The target is a YagK/YfjJ domain-containing protein from Campylobacter.

Target sequence: MKKDSRKTQRRYKQGCAVIDSSLKLDSRVAVIRLDLSYQDGKGSADRLNSDLNKLRLNARSKPSIFKDQIGYVIKLEKGDNDNYHAHALFTFRGHEVKNHKHKAEQIGKYWQEVITKGDGIYHNCNTKEYDKNCLGVIERSNVDDIEALKENVLGYLCKDEQSINNSDGSDKKAREFRCSITKKKNKNSK

Starting minibinder: ELDKEKVRKKFDEIIKENKIDIKSYPYMDLFDLFSDKFYKEQGYDDEDAQDFFRELFKDKFDN

Here is the predicted structure of the unmutated complex.
Amino acid sequence: MKKDSRKTQRRYKQGCAVIDSSLKLDSRVAVIRLDLSYQDGKGSADRLNSDLNKLRLNARSKPSIFKDQIGYVIKLEKGDNDNYHAHALFTFRGHEVKNHKHKAEQIGKYWQEVITKGDGIYHNCNTKEYDKNCLGVIERSNVDDIEALKENVLGYLCKDEQSINNSDGSDKKAREFRCSITKKKNKNSK
Amino acid sequence: ELDKEKVRKKFDEIIKENKIDIKSYPYMDLFDLFSDKFYKEQGYDDEDAQDFFRELFKDKFDN
């Protein structure tokens, strides 16, 4: 049995913190899962990072899609035949997002049509029934659903596999893992 | 092997260069901006830099 790497353990801790922080902000959290990629030959480590930056930075110009987003966890990977792709998890305020499957489709179409200008592909992971219902809306009080989300979804995202970086001695490395951060609530703020 | 003072200095430079009001700037955007600029310009592993950023500002963040 392979031991989890230091990176895997660190990523898992950070991903769990995103889930926990999201549930502190809203007792209901809508969990959006997307796989984001490109048509053959259209992706690269630099393009994937640049396009993910655009997705996040342009969110302010698309409040109809992103205004209720409260967090994200995104793992970047390179599959066979230089298939550069991202496994993305987004959290949204569940009291505001009524249809998590539709929200996932909105983001996926935005990736494909606007961010990548037609070169992108997405898979909406929220449209399938899974053996465990750890996608969609989770409640702060439902410890079992939270643990299932962490173990089954974050466990996959956080694996130290399919690195987009080469081991060729380059000092410069592309980003492989992205987590949102959340401000502490200020109880005594002026 | 991160140098805390060097990382803090780079963060301050990024804030100044981009004219960021740290109190009003969305922290998710700030974190990604720092990681992107820090990784590309300094050669550090971006996840180590993000952990250092979280430690440096741990009184401001839940995670």

Every structure and outcome here comes from computing and comparing models of the complex, and none has been measured.

## Trial 1: Y39V

Tyr39, in the binder's second helix, has no consistent contact with the target. Y39V is expected to improve binding, so it enters the running best. Val39 rests against target Lys173, while binder Ser35 reaches target Arg175 and binder Asp36 hydrogen bonds to target Asn53. The smaller side chain may let this helix settle closer.

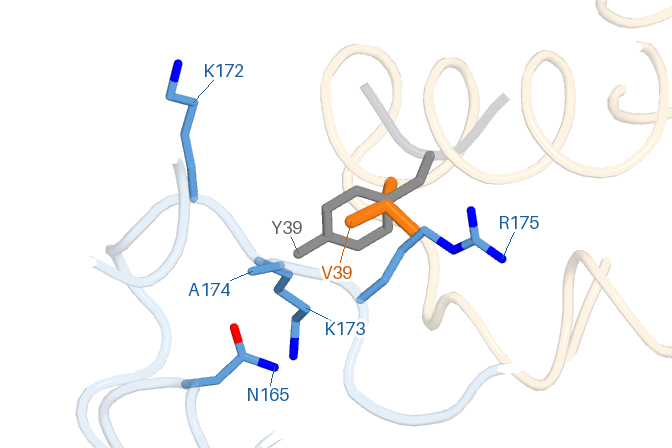
Y39V near target Lys173 and Arg175, with the old side chain in gray, the new one in orange and target residues in blue. In every panel, a dashed line is a polar contact in that particular model; the discussion ignores those that don't recur across predictions.

## Trial 2: D62N

In the binder's tail, Asp62 lies against target Lys184 and shares a backbone hydrogen bond with target Thr182. For the D62N variant, the predicted strength of binding shrinks, and aspartate stays. Asn62 keeps both contacts, so the cost may come from removing a negative charge beside a lysine-rich stretch of the target.

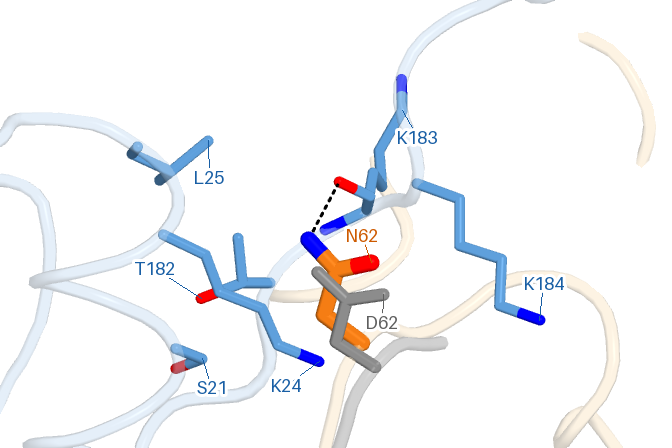
D62N beside target Thr182, Lys183 and Lys184.

## Trial 3: N63D

The binder's terminal Asn63 touches target Ala17 and Ile181 and hydrogen bonds to the target backbone at Ser180 and Thr182. According to the prediction, the N63D variant binds worse than the running best, and it is dropped. It cannot be placed reliably on the target. One possible reason is that asparagine's side chain can donate hydrogen bonds to backbone carbonyls, while aspartate's cannot.

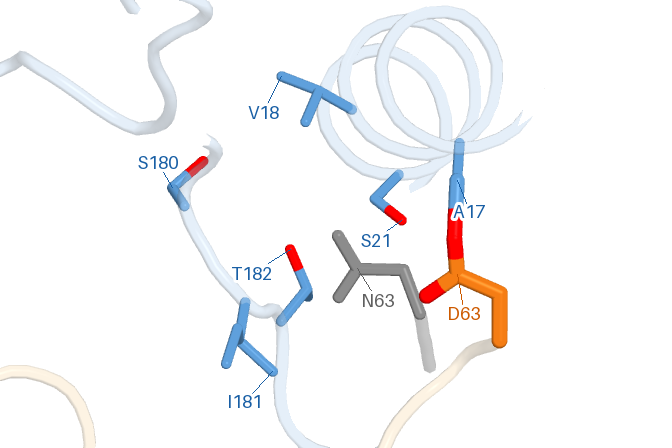
N63D with target Ala17, Ser180, Ile181 and Thr182.

## Trial 4: D46Q

Asp46, in the loop before the binder's third helix, sits against target Arg175 and hydrogen bonds to the backbone of target Glu176. D46Q is expected to weaken binding and is not kept. Gln46 still touches Arg175 but loses the hydrogen bond, and several contacts rearrange elsewhere. A short, acidic side chain probably suits this spot beside an arginine better.

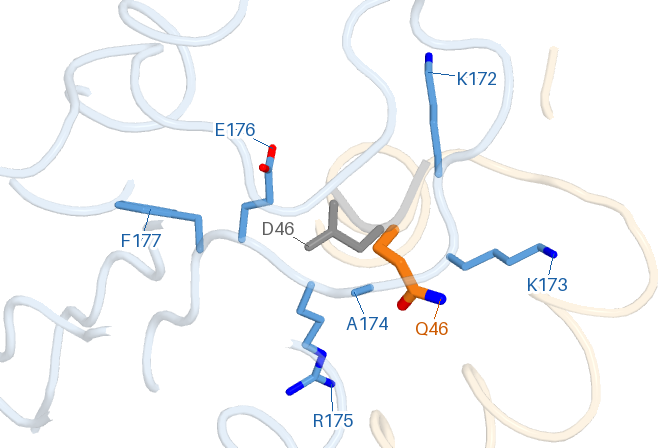
D46Q beside target Arg175 and Glu176.

## Trial 5: S24K

Ser24, at the end of the binder's first helix, has no regular partner on the target. For the S24K variant, the predicted strength of binding grows, and the change carries forward. Lys24 only grazes target Lys183, so the contacts do not explain the gain.

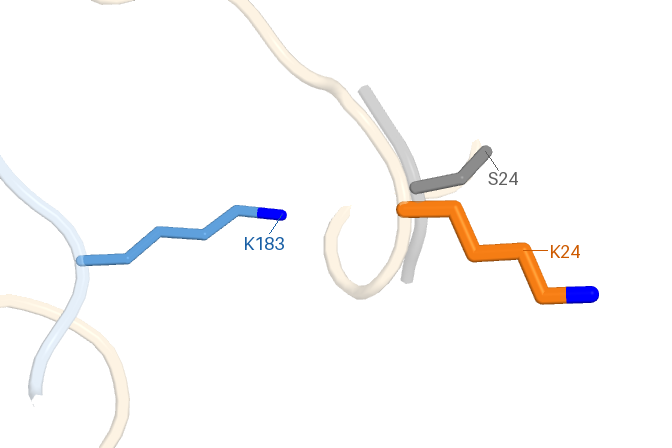
S24K near target Lys183, with the old binder laid onto the new pose.

## Trial 6: S35A

Ser35, in the binder's second helix, rests against target Arg175. According to the prediction, the S35A variant binds worse than the running best, so serine stays. Ala35 hardly reaches the arginine, and binder Asp62 trades target Lys184 for contacts with target Ser21 and Thr182. Serine's hydroxyl likely makes a better neighbor for arginine than a bare methyl group does.

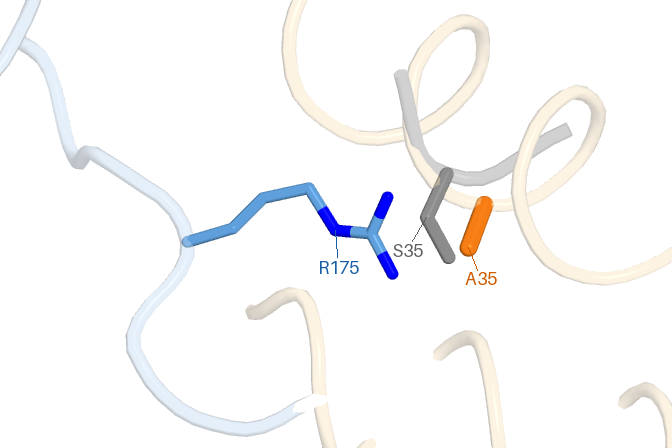
S35A beside target Arg175.

## Trial 7: K10I

Lys10, in the binder's first helix, makes no lasting contact with the target. K10I is expected to leave binding about as is, and it is not adopted. Ile10 also stays clear of the target, and the contacts gained and lost around binder residues 23 to 28 appear to make little net difference.

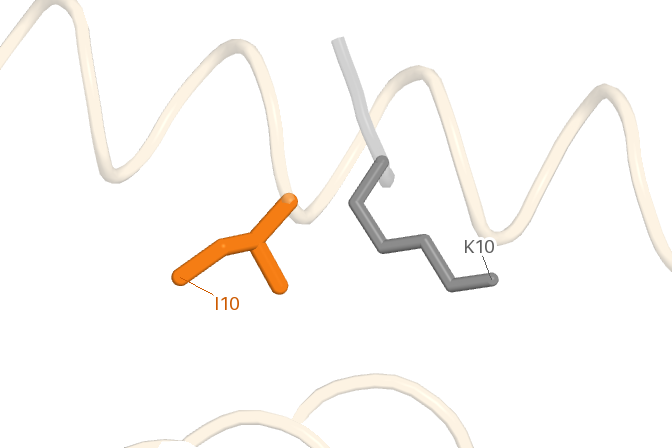
K10I, with no target residue close enough to draw.

## Trial 8: D36L+Y44K+D45Y+K58H

Binder Asp36 hydrogen bonds to target Asn53 and forms a salt bridge with target Arg56. In the binder's loop, Tyr44 has no stable contact and Asp45 skims target Lys7 and Arg10. Binder Lys58, in the third helix, makes a backbone hydrogen bond to target Lys184. For the D36L+Y44K+D45Y+K58H variant, the predicted strength of binding grows, and all four changes join the running best.

The binder shifts on the target. Its Leu36 now lies against target Asn53 and Leu57, and its Lys44 against target Lys173. Binder Tyr45 stretches along target Lys173, Ala174 and Arg175, pairing backbones with Lys173. Binder His58 meets target Ile181 and Thr182 and hydrogen bonds to the latter's backbone. Broader nonpolar contact may outweigh the lost salt bridge, but no single change can take the credit.

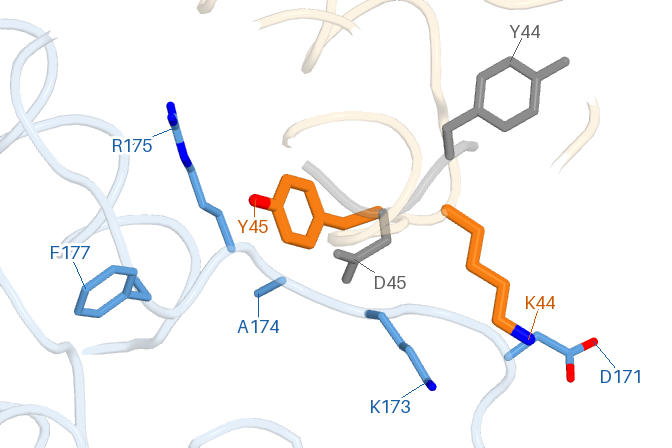
Y44K+D45Y near target Lys173, Ala174 and Arg175, with the old binder laid onto the new pose.

## Trial 9: L36M+R54Y+F57L+D62T

Binder Leu36 touches target Asn53 and Leu57. In the binder's third helix, Arg54 and Phe57 lean on target Ile181, and Arg54 hydrogen bonds to the target backbone at Cys179 and Ser180. Binder Asp62 holds target Lys183 and Lys184. According to the prediction, the L36M+R54Y+F57L+D62T variant binds far worse than the running best, and it is discarded. No dependable complex emerges. Disturbing the grip around Ile181 is a plausible cause, though the four effects cannot be separated.

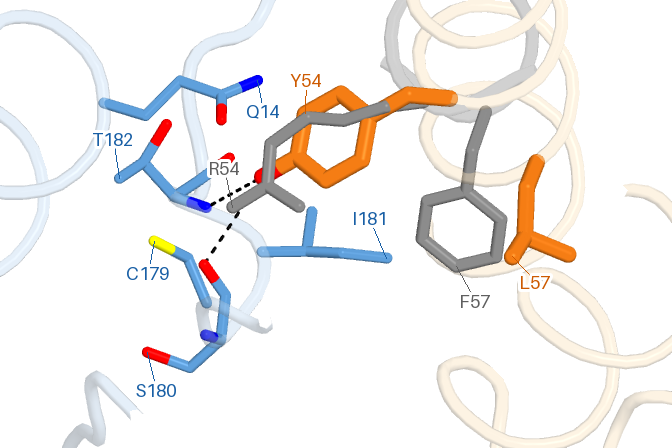
R54Y+F57L with target Cys179, Ser180 and Ile181.

## Trial 10: S35A

In the shifted pose, binder Ser35 hydrogen bonds to target Arg175. Here S35A is expected to weaken binding, and serine again stays. Ala35 only brushes the arginine, although binder Leu33 gains contact with target Leu57. The same result in two backgrounds suggests that the hydroxyl matters.

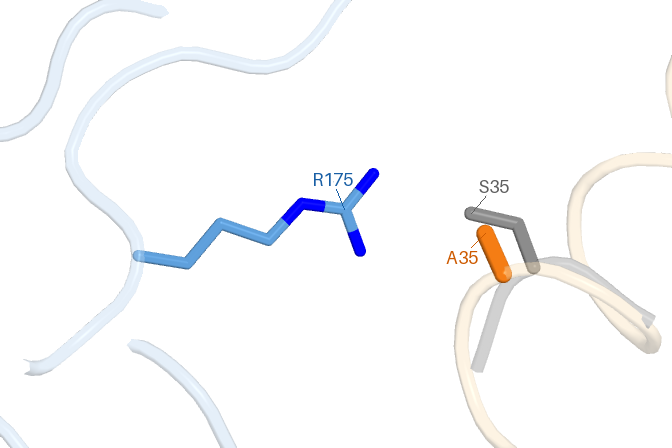
S35A next to target Arg175.

## Trial 11: Y27F+L33K+L36K+H58R

Along the binder's second helix, Tyr27 touches target Ile181 and Lys183, Leu33 grazes target Leu57, and Leu36 meets target Asn53 and Leu57. Binder His58 sits against target Ile181 and Thr182. For the Y27F+L33K+L36K+H58R variant, the predicted strength of binding shrinks sharply, and nothing is kept. The binder's placement becomes uncertain. Three added positive charges may be repelled by this basic surface, but no one change can be blamed.

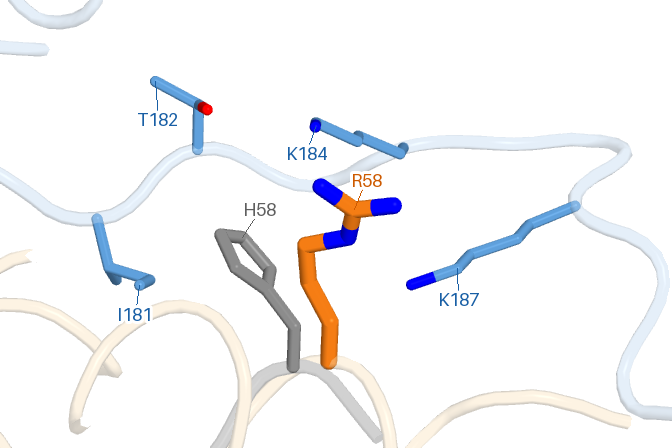
H58R near target Ile181, Thr182 and Lys184, with the variant laid onto the earlier design's pose.

## Trial 12: Y27L

Binder Tyr27 lies against target Ile181 and Lys183. According to the prediction, the Y27L variant binds better than the running best, which it replaces. Leu27 keeps only the Ile181 contact, and binder Lys24 loses a backbone hydrogen bond to target Arg60. Those losses do not account for a gain, but leucine may fit the isoleucine more comfortably than a bulky ring does.

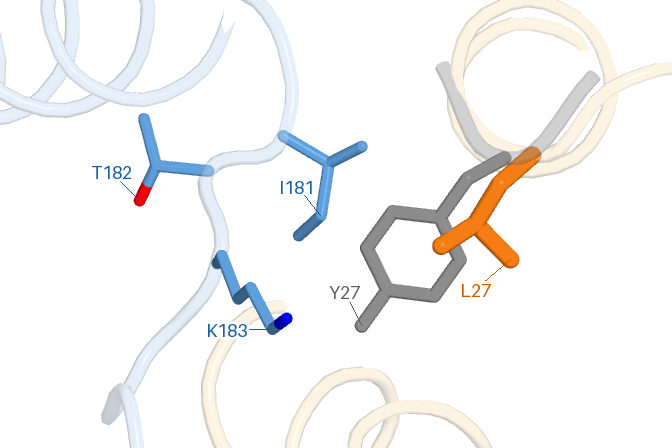
Y27L beside target Ile181, Thr182 and Lys183.

## Trial 13: E41K

Glu41, late in the binder's second helix, has no persistent contact with the target. E41K is expected to weaken binding greatly, so glutamate stays. Lys41 just reaches target Lys173, and the pose moves. Despite some new contacts, binder Tyr45 loses target Lys173 and Ala174, and binder Asp51 loses its hydrogen bond to target Gln14. Reversing a charge near the target's lysines may push the neighboring binder loop out of place.

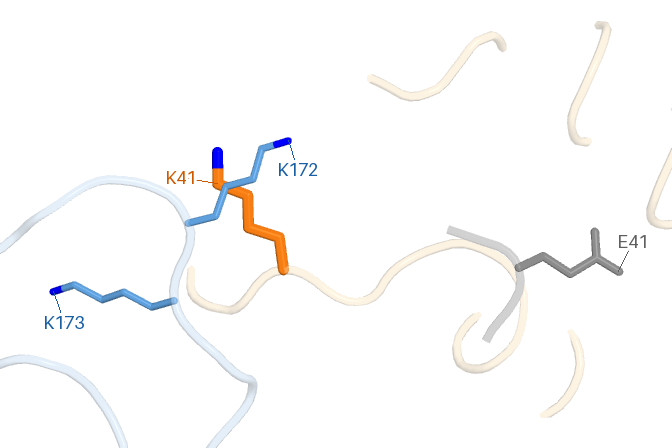
E41K near target Lys172 and Lys173, with the old binder laid onto the new pose.

## Trial 14: D29R+E47S+Q50R+D62T

Binder Asp29 and Glu47 form salt bridges with target Arg56 and Arg11, respectively. Binder Gln50 skims target Arg175, and binder Asp62 contacts target Lys183 and Lys184. For the D29R+E47S+Q50R+D62T variant, the predicted strength of binding falls steeply, and the set is dropped. The model finds no trustworthy pose. Removing three acids while adding two arginines probably spoils the charge match with the target.

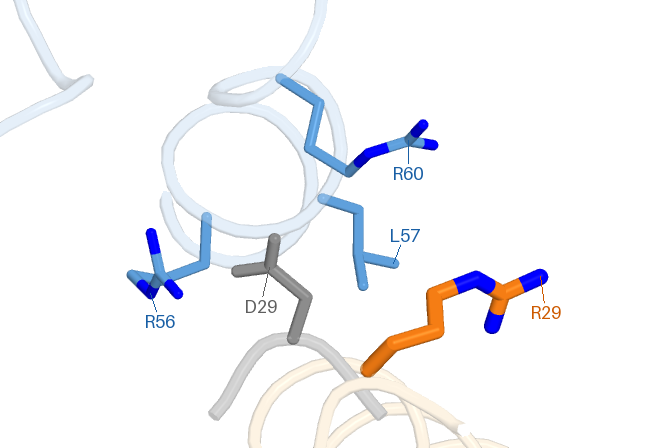
D29R near target Arg56, Leu57 and Arg60, with the variant laid onto the earlier design's pose.

## Trial 15: Q50E

Gln50, in the binder's third helix, makes only glancing contact with target Arg175. According to the prediction, the Q50E variant binds worse than the running best, so glutamine stays. Yet Glu50 forms a salt bridge with Arg175, and binder Glu47 gains one with target Arg10. The contacts leave this loss unexplained, a reminder that extra salt bridges need not help.

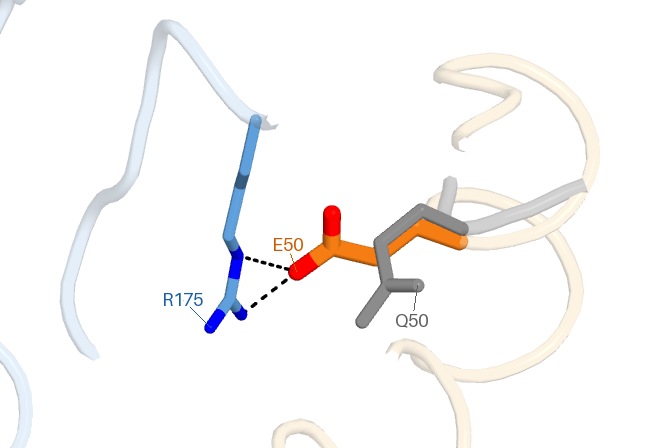
Q50E beside target Arg175.

## Trial 16: L33I

Leu33, in the binder's second helix, lightly touches target Leu57. L33I is expected to leave binding essentially as is, and leucine is retained. Ile33 makes the same faint contact, with a few adjustments elsewhere. This edge of the interface seems indifferent to the choice between two similar nonpolar side chains.

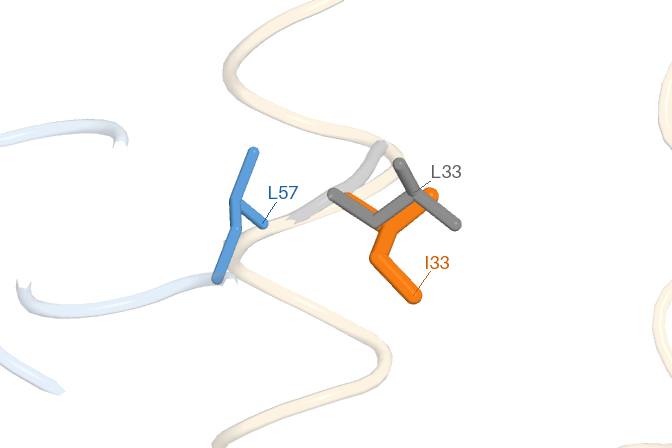
L33I beside target Leu57.

## Trial 17: Y45D

Binder Tyr45 lies along target Lys173, Ala174 and Arg175, and Y45D restores the starting residue. For this variant, the predicted strength of binding shrinks drastically, so tyrosine stays. The complex can no longer be modelled with confidence. Aspartate was tolerated before trial 8, which suggests that the shifted pose has come to depend on the ring's broad contact.

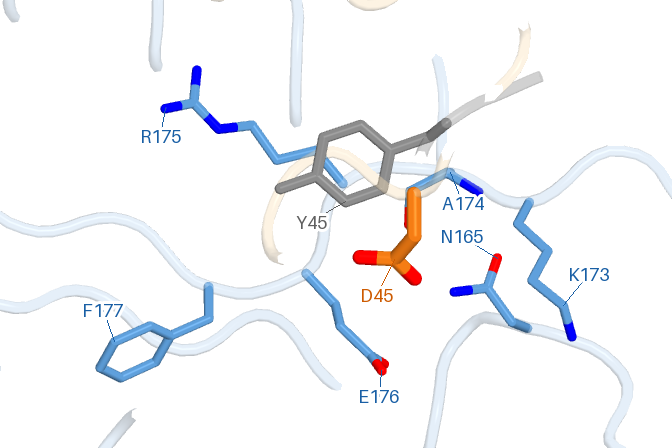
Y45D near target Lys173, Ala174 and Arg175, with the variant laid onto the earlier design's pose.

## What the predictions favor

The best design overall comes from trial 12. It carries S24K+Y27L+D36L+Y39V+Y44K+D45Y+K58H and is predicted to bind far better than the start, with a confidently modelled interface.

Final sequence: ELDKEKVRKKFDEIIKENKIDIKKYPLMDLFDLFSLKFVKEQGKYDEDAQDFFRELFHDKFDN

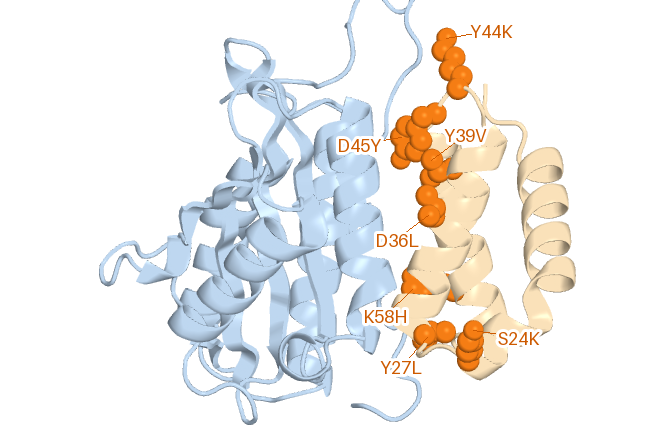
The final complex, with the target in pale blue, the binder in pale orange and side chains that differ from the start as orange spheres.

The predictions favor a binder that combines nonpolar packing with well-placed acids. Binder Leu27, Phe31, Phe57 and His58 gather around target Ile181, while binder Met28 lies against target Ile70 and Tyr72. Binder Arg54, His58 and Asp62 add hydrogen bonds to the target backbone between Cys179 and Lys184. Around target Arg175, the preferred binder residues are an aromatic Tyr45, a compact Val39, a hydroxyl-bearing Ser35 and a neutral Gln50.

The target's arginines call for acidic partners: binder Asp29 and Asp32 pair with target Arg56, binder Glu47 with target Arg11, and binder Asp48 and Asp51 with target Arg10. Single changes also support keeping the binder's Glu41, Asp46 and Asp62.

The models argue against removing the ring at binder position 45 or the hydroxyl at 35, and against neutralizing or reversing acids near this basic surface. Charge still has to be judged site by site, since lysine at binder position 24 improves predicted binding, while new acids at 50 and 63 weaken it.